Fitting an antibody to an acidic patch on an acyl-CoA synthetase

Carboxylates are comfortable in water, so a binder that covers them has to offer good partners in return. This site on an Aliivibrio acyl-CoA synthetase has several, spread among loops, a helix and a strand, with tyrosines close by. The problem is where to offer charge, where a hydrogen bond, and where plain packing.

The target sequence, possibly just one domain: MKKNILTLLISASIFVGLPAQAHYATKLEHAKVQGTSYESKDDAYKYGLTKIQELQTLSSYQLNKKLSNNIFDKADSSSLKLTNSYVTVKEFTNAEGDLLYKPTVNISYTFKYRNN

The starting antibody Fv: VH: QVQLTESGPGLVAPSQSLSITCTVSGFSLTSYSVHWVRQPPGKGLEWLVVIKANGRKRYNSALKSRLSISKDNSKSQVFLKMNSLQTDDTAMYYCARGRSFDYWGQGTTLTVSS VL: DIELTQSPATLSVTPGDSVSLSCRASQSVGANLHWYQQKSHESPRLLIKYVIIHASGIPSRFSGSGSGTDFTLSINSVETEDFGMYFCQQSRDYPYTFGGGTKLEIK

The two are predicted to dock like this:
Amino acid sequence: MKKNILTLLISASIFVGLPAQAHYATKLEHAKVQGTSYESKDDAYKYGLTKIQELQTLSSYQLNKKLSNNIFDKADSSSLKLTNSYVTVKEFTNAEGDLLYKPTVNISYTFKYRNN
Amino acid sequence: QVQLTESGPGLVAPSQSLSITCTVSGFSLTSYSVHWVRQPPGKGLEWLVVIKANGRKRYNSALKSRLSISKDNSKSQVFLKMNSLQTDDTAMYYCARGRSFDYWGQGTTLTVSS
Amino acid sequence: DIELTQSPATLSVTPGDSVSLSCRASQSVGANLHWYQQKSHESPRLLIKYVIIHASGIPSRFSGSGSGTDFTLSINSVETEDFGMYFCQQSRDYPYTFGGGTKLEIK
Repeated sequence: MKKNILTLLISASIFVGLPAQAHYATKLEHAKVQGTSYESKDDAYKYGLTKIQELQTLSSYQLNKKLSNNIFDKADSSSLKLTNSYVTVKEFTNAEGDLLYKPTVNISYTFKYRNN
Repeated sequence: QVQLTESGPGLVAPSQSLSITCTVSGFSLTSYSVHWVRQPPGKGLEWLVVIKANGRKRYNSALKSRLSISKDNSKSQVFLKMNSLQTDDTAMYYCARGRSFDYWGQGTTLTVSS
Repeated sequence: DIELTQSPATLSVTPGDSVSLSCRASQSVGANLHWYQQKSHESPRLLIKYVIIHASGIPSRFSGSGSGTDFTLSINSVETEDFGMYFCQQSRDYPYTFGGGTKLEIK
């Protein structure tokens, strides 16, 4: 049912202070992008790889809009960068007995923000 | 090398039945679904039916009363039967693999003519 | 049934032009949208599956985009071998359905 719908899950932030910039700190955030269910494991991984490559072509501003839900008022959007991305694939059987594969792109990223 | 090949009677009289065979190679019918799709001359594509890897079947409801599909996994063959043929069933009939039809046969022409 | 509407019906272009073909669904199909090329007297050929994934052997000048109800096939720098019919197809709900096609022809 959930197709082409970007599902973004944001997990806990880790704070890292920077001594040279008394008003800036670094946050680590996580996101997940789920794909549709595919008939082959290869297609599910290809979806995930395509999504990672797509994200890698985006500017920090574009990433900010896509990953942070446009709520980076205090964030330096030019500081946003991807740190870790990988694909997991869930194998399952639907009610009709079809063997299906659902990809999840697991994304970690950092950005700097003013902590006043 | 994935290949699908259709074979059928070519010409059939109205009200008769059609039997078409799709012979596949390069993949197992226990691993992939096979679909039938037709194309009337000069017209678009119409999906007819699927037989899934697990043997389950789904039909285009507009044609369900006239269609049946089966397969022989050991012979790598999928069989389409269509009853009560009419002249507007004249078309090229294709078999294709998977939900995204990643491989197609060359097609077999059916002409329904009195 | 989910209806797919392709536009334009015909695109007349010169080799080297870039074009976009539209496919619009009557209800959401998510990512279950696929694109085919069909040349005269040939079987359809899968170009793009699941909106964005290239089929084996498809040149990079073909790309897909969109989601839900609005989809685009783009051809960057059309080559003479690209002329023919283009169909979209949805695999979200039975019956699977095809668009009416876009004819890409030489100007």

Structures and outcomes here are all computed, with each effect drawn from a prediction of the interface and none from experiment. Antibody residues are marked HC (heavy chain) or LC (light chain) and numbered sequentially along each chain; unmarked residues belong to the target. Each design is built on and compared with the reference, the best design so far.

1. Q: HC Ser33 (CDR-H1) and HC Gly98 (CDR-H3) only graze Glu39, while HC Asn54 (CDR-H2) hydrogen bonds to the backbone of Glu96 and Gly97. What follows from HC Ser33→Asn, HC Asn54→Ser and HC Gly98→Arg? A: Predicted binding is stronger, and this becomes the reference. HC Asn33 hydrogen bonds to Asp98, and HC Ser54 keeps the Glu96 bond. HC Arg98 packs against Glu39 and bonds to its backbone, while HC Ser100 and LC Tyr50 also gain bonds to Glu39. Better pairing of the acids probably helps, though the edits share the credit.

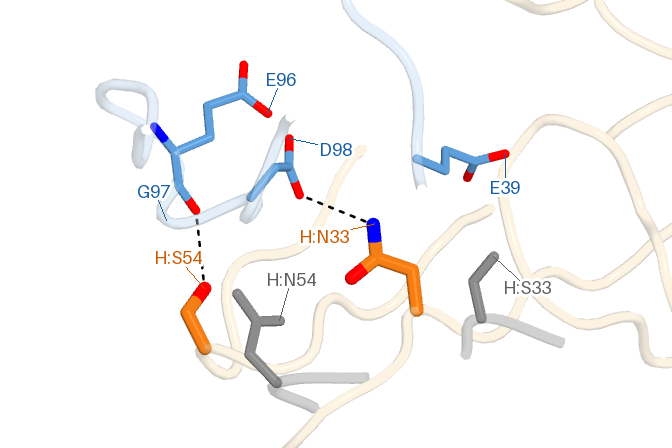
HC Asn54→Ser and HC Ser33→Asn near Glu39, Glu96, Gly97 and Asp98, with old side chains gray, new ones orange and target residues blue. The close-ups each come from a single predicted structure, whose polar contacts are dashed; the text goes by what most predictions agree on, which may be fewer bonds.

2. Q: In CDR-H2, HC Arg56 rests against Glu96 and HC Arg58 forms a salt bridge with it; LC Ala31 (CDR-L1) brushes Thr36. How do HC Arg56→Asn, HC Arg58→Asn and LC Ala31→Gln fare? A: The modelled interaction gets much weaker, with no reliable placement of the antibody. Removing two long, positive side chains beside Glu96 is a plausible cause, but the light chain edit may contribute.

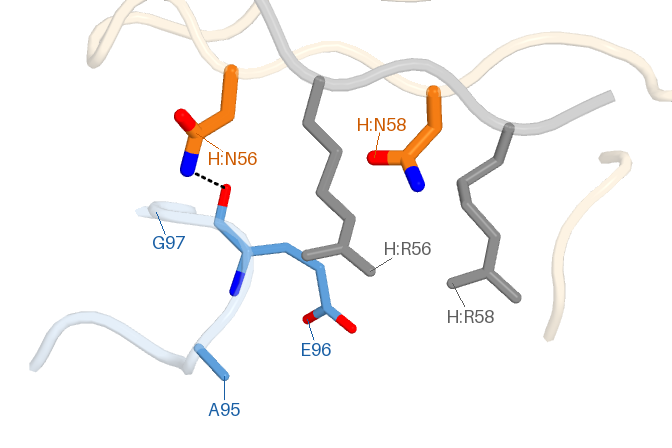
HC Arg56→Asn and HC Arg58→Asn beside Ala95, Glu96 and Gly97.

3. Q: HC Arg98 lies against Glu39 and hydrogen bonds to its backbone. What does HC Arg98→Thr do? A: It is expected to hurt. Threonine hardly reaches Glu39, and HC Ser100 loses a hydrogen bond to that residue too. The position seems to need length, positive charge or both.

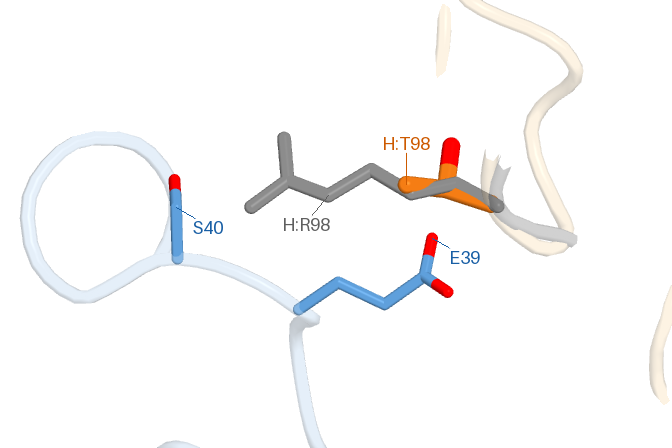
HC Arg98→Thr beside Glu39 and Ser40.

4. Q: HC Arg56 packs against Glu96 without a salt bridge. What happens with HC Arg56→Tyr? A: The modelled interaction gets stronger, making this the new reference. Tyrosine packs against the same glutamate, so the contacts alone don't explain the gain. A flat, fairly rigid ring may cover it better, while HC Lys52 and HC Arg58 already answer its charge.

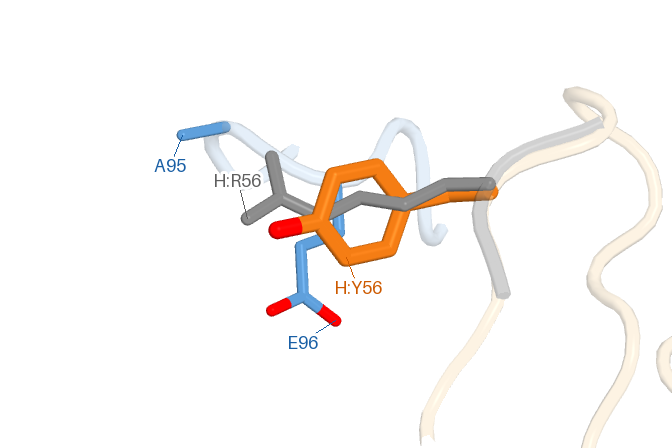
HC Arg56→Tyr beside Ala95 and Glu96.

5. Q: LC Ile52 (CDR-L2) sits against Tyr47 and Thr50 on the target helix, whereas LC Gly30 (CDR-L1) and LC Arg92 (CDR-L3) have no lasting contact. What comes of LC Gly30→Asp, LC Ile52→Gln and LC Arg92→Glu? A: The set is expected to help, and all three carry forward into the reference. LC Gln52 keeps only the Thr50 contact, LC Asp30 skims Thr36, and LC Glu92 stays clear of the target. LC Ala31 stops packing on Thr36. These contacts offer no obvious reason for the gain.

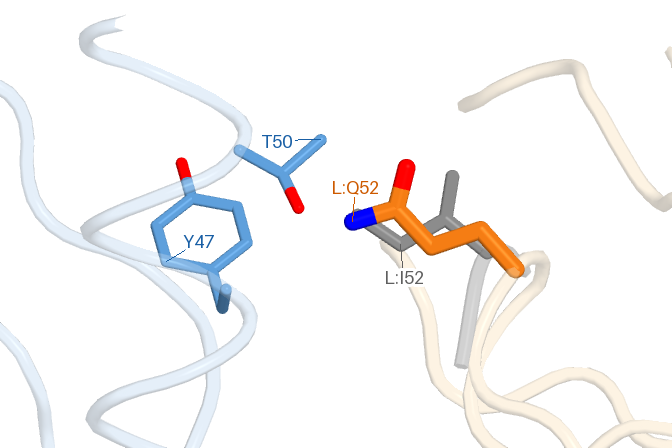
LC Ile52→Gln beside Tyr47 and Thr50.

6. Q: HC Asn33 bonds to Asp98, LC Gln52 touches Thr50, and LC Ile53 (CDR-L2) nestles against Tyr38, Asp43 and Lys46. What is the effect of HC Asn33→Tyr, LC Gln52→Asn and LC Ile53→Tyr? A: Predicted binding is far weaker, and the complex has no dependable geometry. Two new rings may crowd the interface, but the blame can't be divided from this design alone.

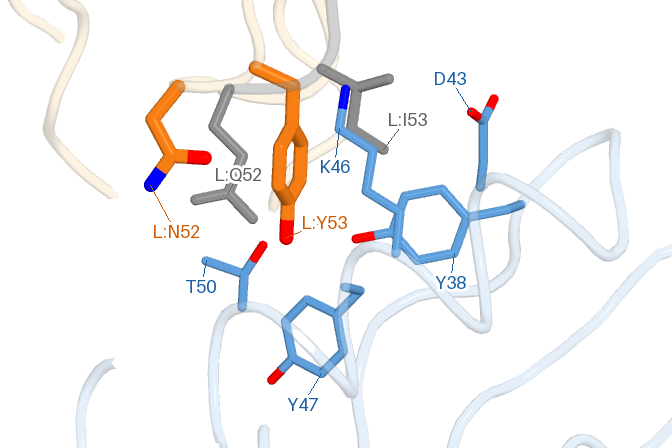
LC Ile53→Tyr and LC Gln52→Asn with Tyr38, Asp43, Lys46, Tyr47 and Thr50.

7. Q: LC Tyr50 (CDR-L2) packs against Tyr38 and Glu39 and hydrogen bonds to the latter. How does LC Tyr50→Asp compare? A: The modelled interaction gets much weaker, and no trustworthy pose emerges. Aspartate gives up the ring and brings negative charge near Glu39, both likely costs.

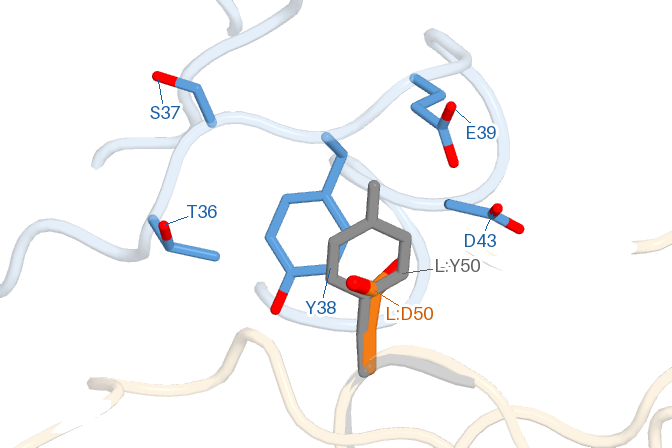
LC Tyr50→Asp laid onto the reference pose, near Tyr38, Glu39 and Asp43.

8. Q: LC Ile53 touches Tyr38, Asp43 and Lys46. What does LC Ile53→Tyr do by itself? A: Predicted binding is weaker. The tyrosine keeps Lys46 and bonds to the backbone of Tyr47, but leaves Tyr38 and Asp43. LC Gln52 loses Thr50, while HC Arg58 gains packing on Glu96. The compact isoleucine apparently fits better, despite the new hydrogen bond. The drop is smaller than in design 6, suggesting that the other edits there added to the damage.

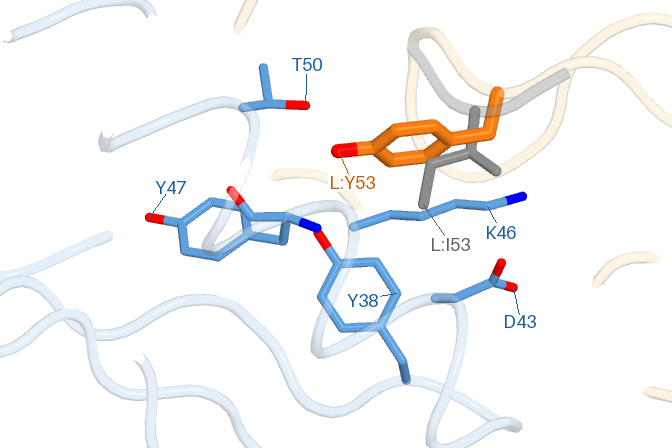
LC Ile53→Tyr with Tyr38, Asp43, Lys46, Tyr47 and Thr50.

9. Q: LC Tyr50 spans Tyr38 and Glu39. Where does LC Tyr50→Ile lead? A: It is expected to hurt badly. Isoleucine still packs on Tyr38, but both the packing and the hydrogen bond with Glu39 disappear, and LC Gln52 loses Thr50. Since a neutral replacement and an acidic one both fare poorly, tyrosine's combination of ring and hydroxyl probably matters.

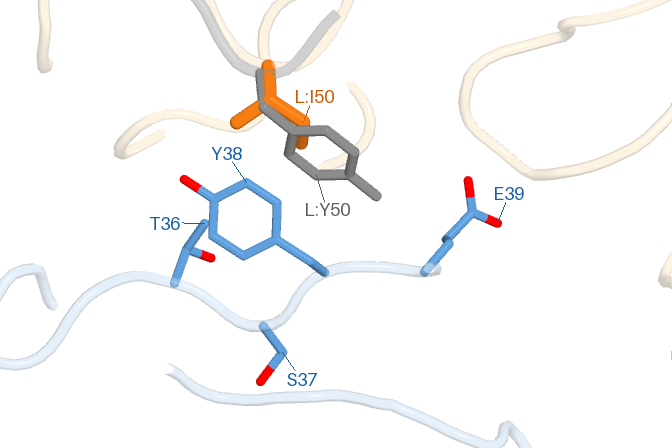
LC Tyr50→Ile near Thr36, Ser37, Tyr38 and Glu39.

10. Q: HC Arg98 offers Glu39 packing and a bond to its backbone. What about HC Arg98→Lys? A: Predicted binding is essentially unchanged, and the reference keeps arginine. Lysine retains the packing without the hydrogen bond. Taken with the threonine result, this suggests that a long, positive side chain counts for more than that particular bond.

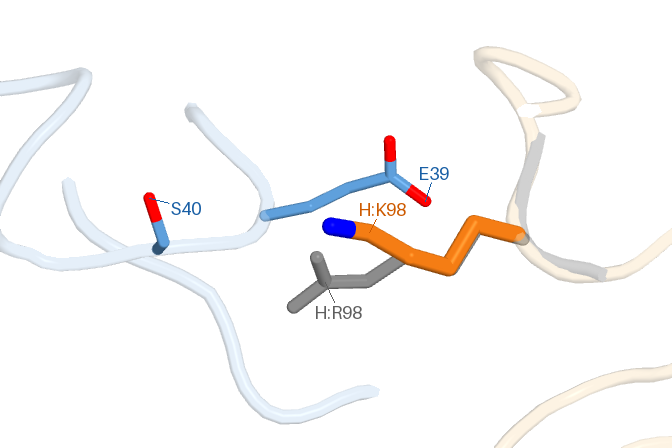
HC Arg98→Lys beside Glu39 and Ser40.

11. Q: HC Ser54 bonds to the Glu96 backbone, LC Asp30 lightly touches Thr36, and LC Tyr50 engages Tyr38 and Glu39. What do HC Ser54→Tyr, LC Asp30→Arg and LC Tyr50→Arg produce? A: The modelled interaction gets far weaker, leaving the antibody's position uncertain. Losing LC Tyr50 could be enough, judging by designs 7 and 9, so little can be inferred about the other edits.

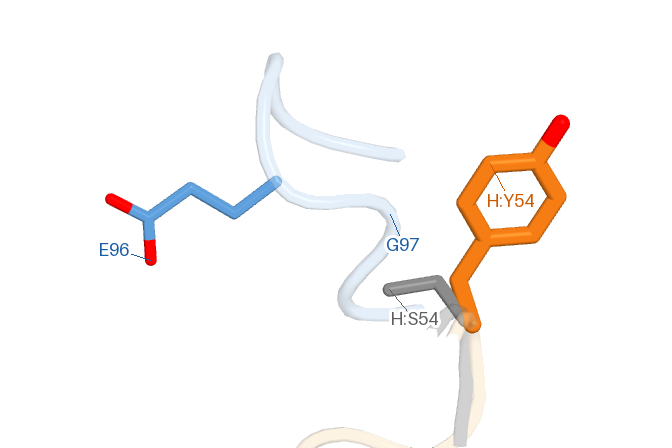
HC Ser54→Tyr laid onto the reference pose, beside Glu96 and Gly97.

12. Q: HC Tyr56 lies against Glu96. How does HC Tyr56→Lys turn out? A: It is expected to hurt. Lysine packs on Glu96 but forms no salt bridge; elsewhere, LC Ala31 regains Thr36 and LC Ile53 loses Lys46. Placing a positive charge near an acid seems a poor trade for the ring here.

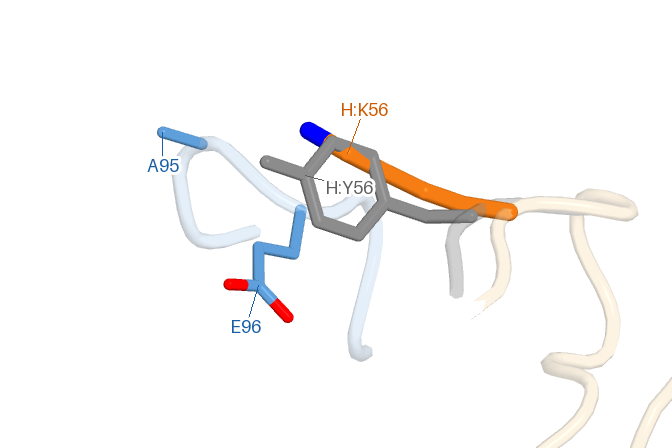
HC Tyr56→Lys beside Ala95 and Glu96.

13. Q: With the light chain edits now in place, HC Tyr56 still packs on Glu96. What does the reversal HC Tyr56→Arg do? A: Predicted binding is weaker, though arginine touches the same residue. This mirrors design 4. Tyrosine outperforms both flexible cations, perhaps because of its shape.

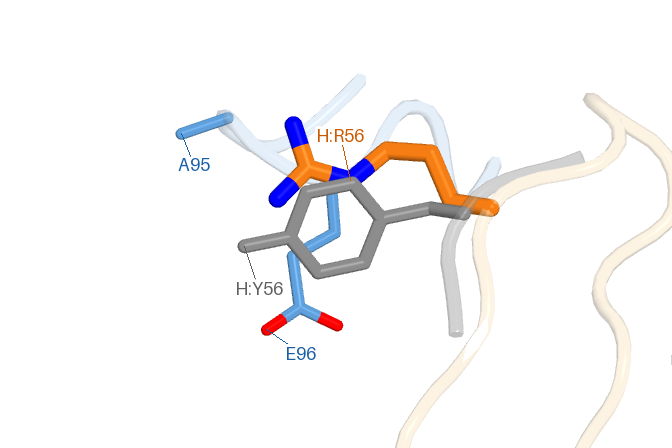
HC Tyr56→Arg beside Ala95 and Glu96.

14. Q: HC Tyr56 covers Glu96, HC Ser100 (CDR-H3) hydrogen bonds to Glu39 through side chain and backbone, and LC Lys49 (framework) forms a salt bridge with Asp43. What results from HC Tyr56→Phe, HC Ser100→Gly and LC Lys49→His? A: The modelled interaction gets weaker. HC Phe56 still packs on Glu96, but HC Gly100 and LC His49 scarcely meet their partners, and LC Tyr50 lets go of Glu39. HC Arg98 trades its bond to the Glu39 backbone for salt bridges with Glu39 and Asp43. These apparently don't repay the losses, though no edit is isolated.

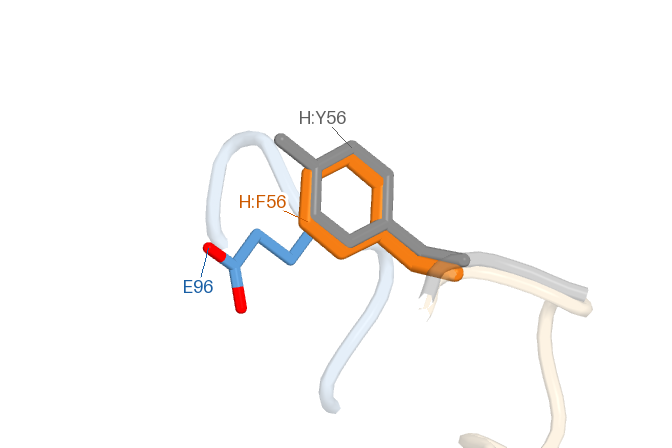
HC Tyr56→Phe beside Glu96.

15. Q: HC Lys52 (CDR-H2) packs against Glu96 and Asp98 and forms salt bridges with both. What is the effect of HC Lys52→Arg? A: Predicted binding is much weaker. Arginine keeps all those contacts, and the only loss is LC Gln52's packing on Thr50, which hardly explains so large a drop. The bulkier guanidinium group may fit poorly between the acids.

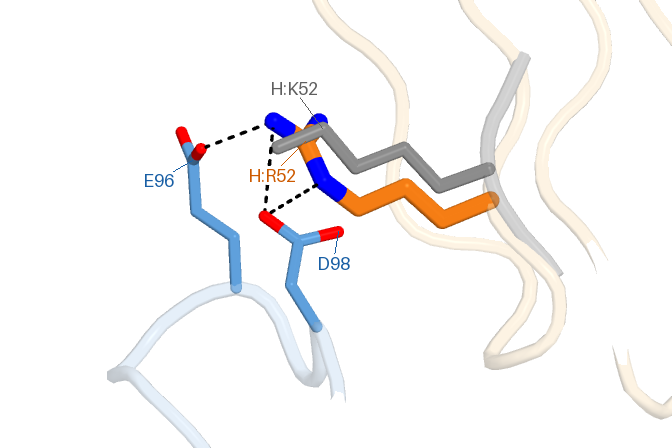
HC Lys52→Arg with Glu96 and Asp98.

16. Q: HC Arg99 (CDR-H3) bonds to the Ser37 backbone, packs on Glu39 and hydrogen bonds to Glu39 through its own backbone. How does HC Arg99→Lys fare? A: The modelled interaction stays about level, so the reference stands. Lysine drops the Ser37 bond but keeps both Glu39 contacts, and LC Tyr50 swaps packing on Glu39 for a bond to its backbone. The Ser37 bond looks dispensable in this setting.

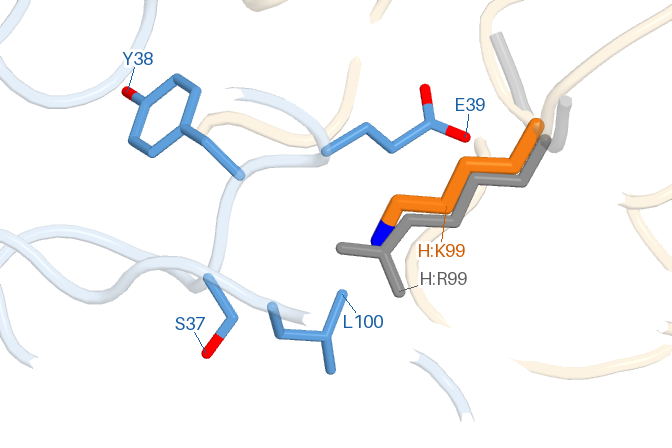
HC Arg99→Lys with Ser37, Tyr38, Glu39 and Leu100.

17. Q: HC Tyr56 rests on Glu96, LC Asp30 grazes Thr36, and LC Ile53 contacts Tyr38, Asp43 and Lys46. What happens with HC Tyr56→Val, LC Asp30→Asn and LC Ile53→Glu? A: Together they are expected to hurt severely, and no credible binding geometry remains. Valine removes a useful ring and glutamate puts an acid near Asp43; either could contribute.

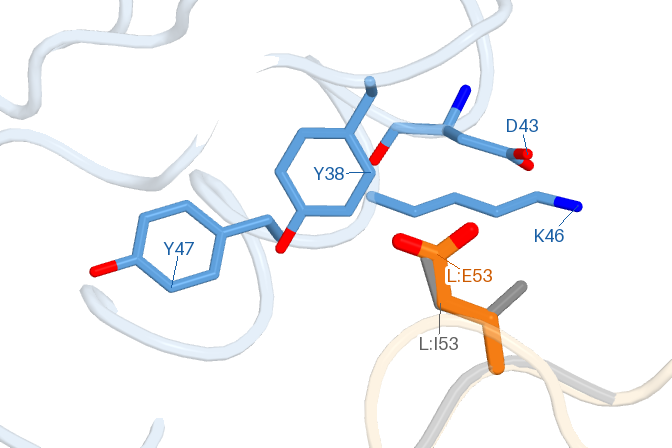
LC Ile53→Glu laid onto the reference pose, with Tyr38, Asp43, Lys46 and Tyr47.

The best design overall is design 5, with a confidently modelled interface and much stronger predicted binding than the start. It carries HC Ser33→Asn, HC Asn54→Ser, HC Arg56→Tyr, HC Gly98→Arg, LC Gly30→Asp, LC Ile52→Gln and LC Arg92→Glu.

Its sequence: VH: QVQLTESGPGLVAPSQSLSITCTVSGFSLTSYNVHWVRQPPGKGLEWLVVIKASGYKRYNSALKSRLSISKDNSKSQVFLKMNSLQTDDTAMYYCARRRSFDYWGQGTTLTVSS VL: DIELTQSPATLSVTPGDSVSLSCRASQSVDANLHWYQQKSHESPRLLIKYVQIHASGIPSRFSGSGSGTDFTLSINSVETEDFGMYFCQQSEDYPYTFGGGTKLEIK

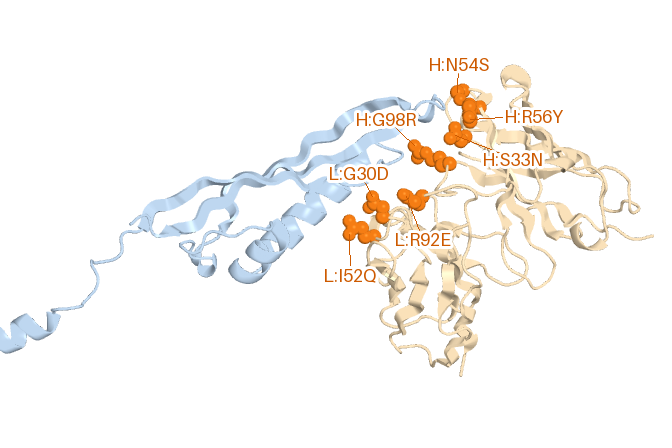
The whole final complex, with the target pale blue, the antibody pale orange and side chains that differ from the start as orange spheres.

So what does this target want? Around Glu96 and Asp98, the predictions favor lysine specifically at HC 52 and tyrosine over a cation at HC 56. HC Asn33, HC Ser54 and HC Arg58 add hydrogen bonds and a salt bridge, though none is tested alone.

Around Tyr38 and Glu39, they favor tyrosine at LC 50 and a long, positive side chain at HC 98, with arginine or lysine serving equally at HC 98 or HC 99. HC Ser100 adds hydrogen bonds. Along the helix, they favor compact isoleucine at LC 53, with LC Lys49 pairing with Asp43 and LC Gln52 touching Thr50.

The predictions argue against replacing LC Tyr50, shortening HC Arg98, or adding bulk at HC 52 or LC 53. Acidic as this site is, they reward positive charge only where the side chain also fits.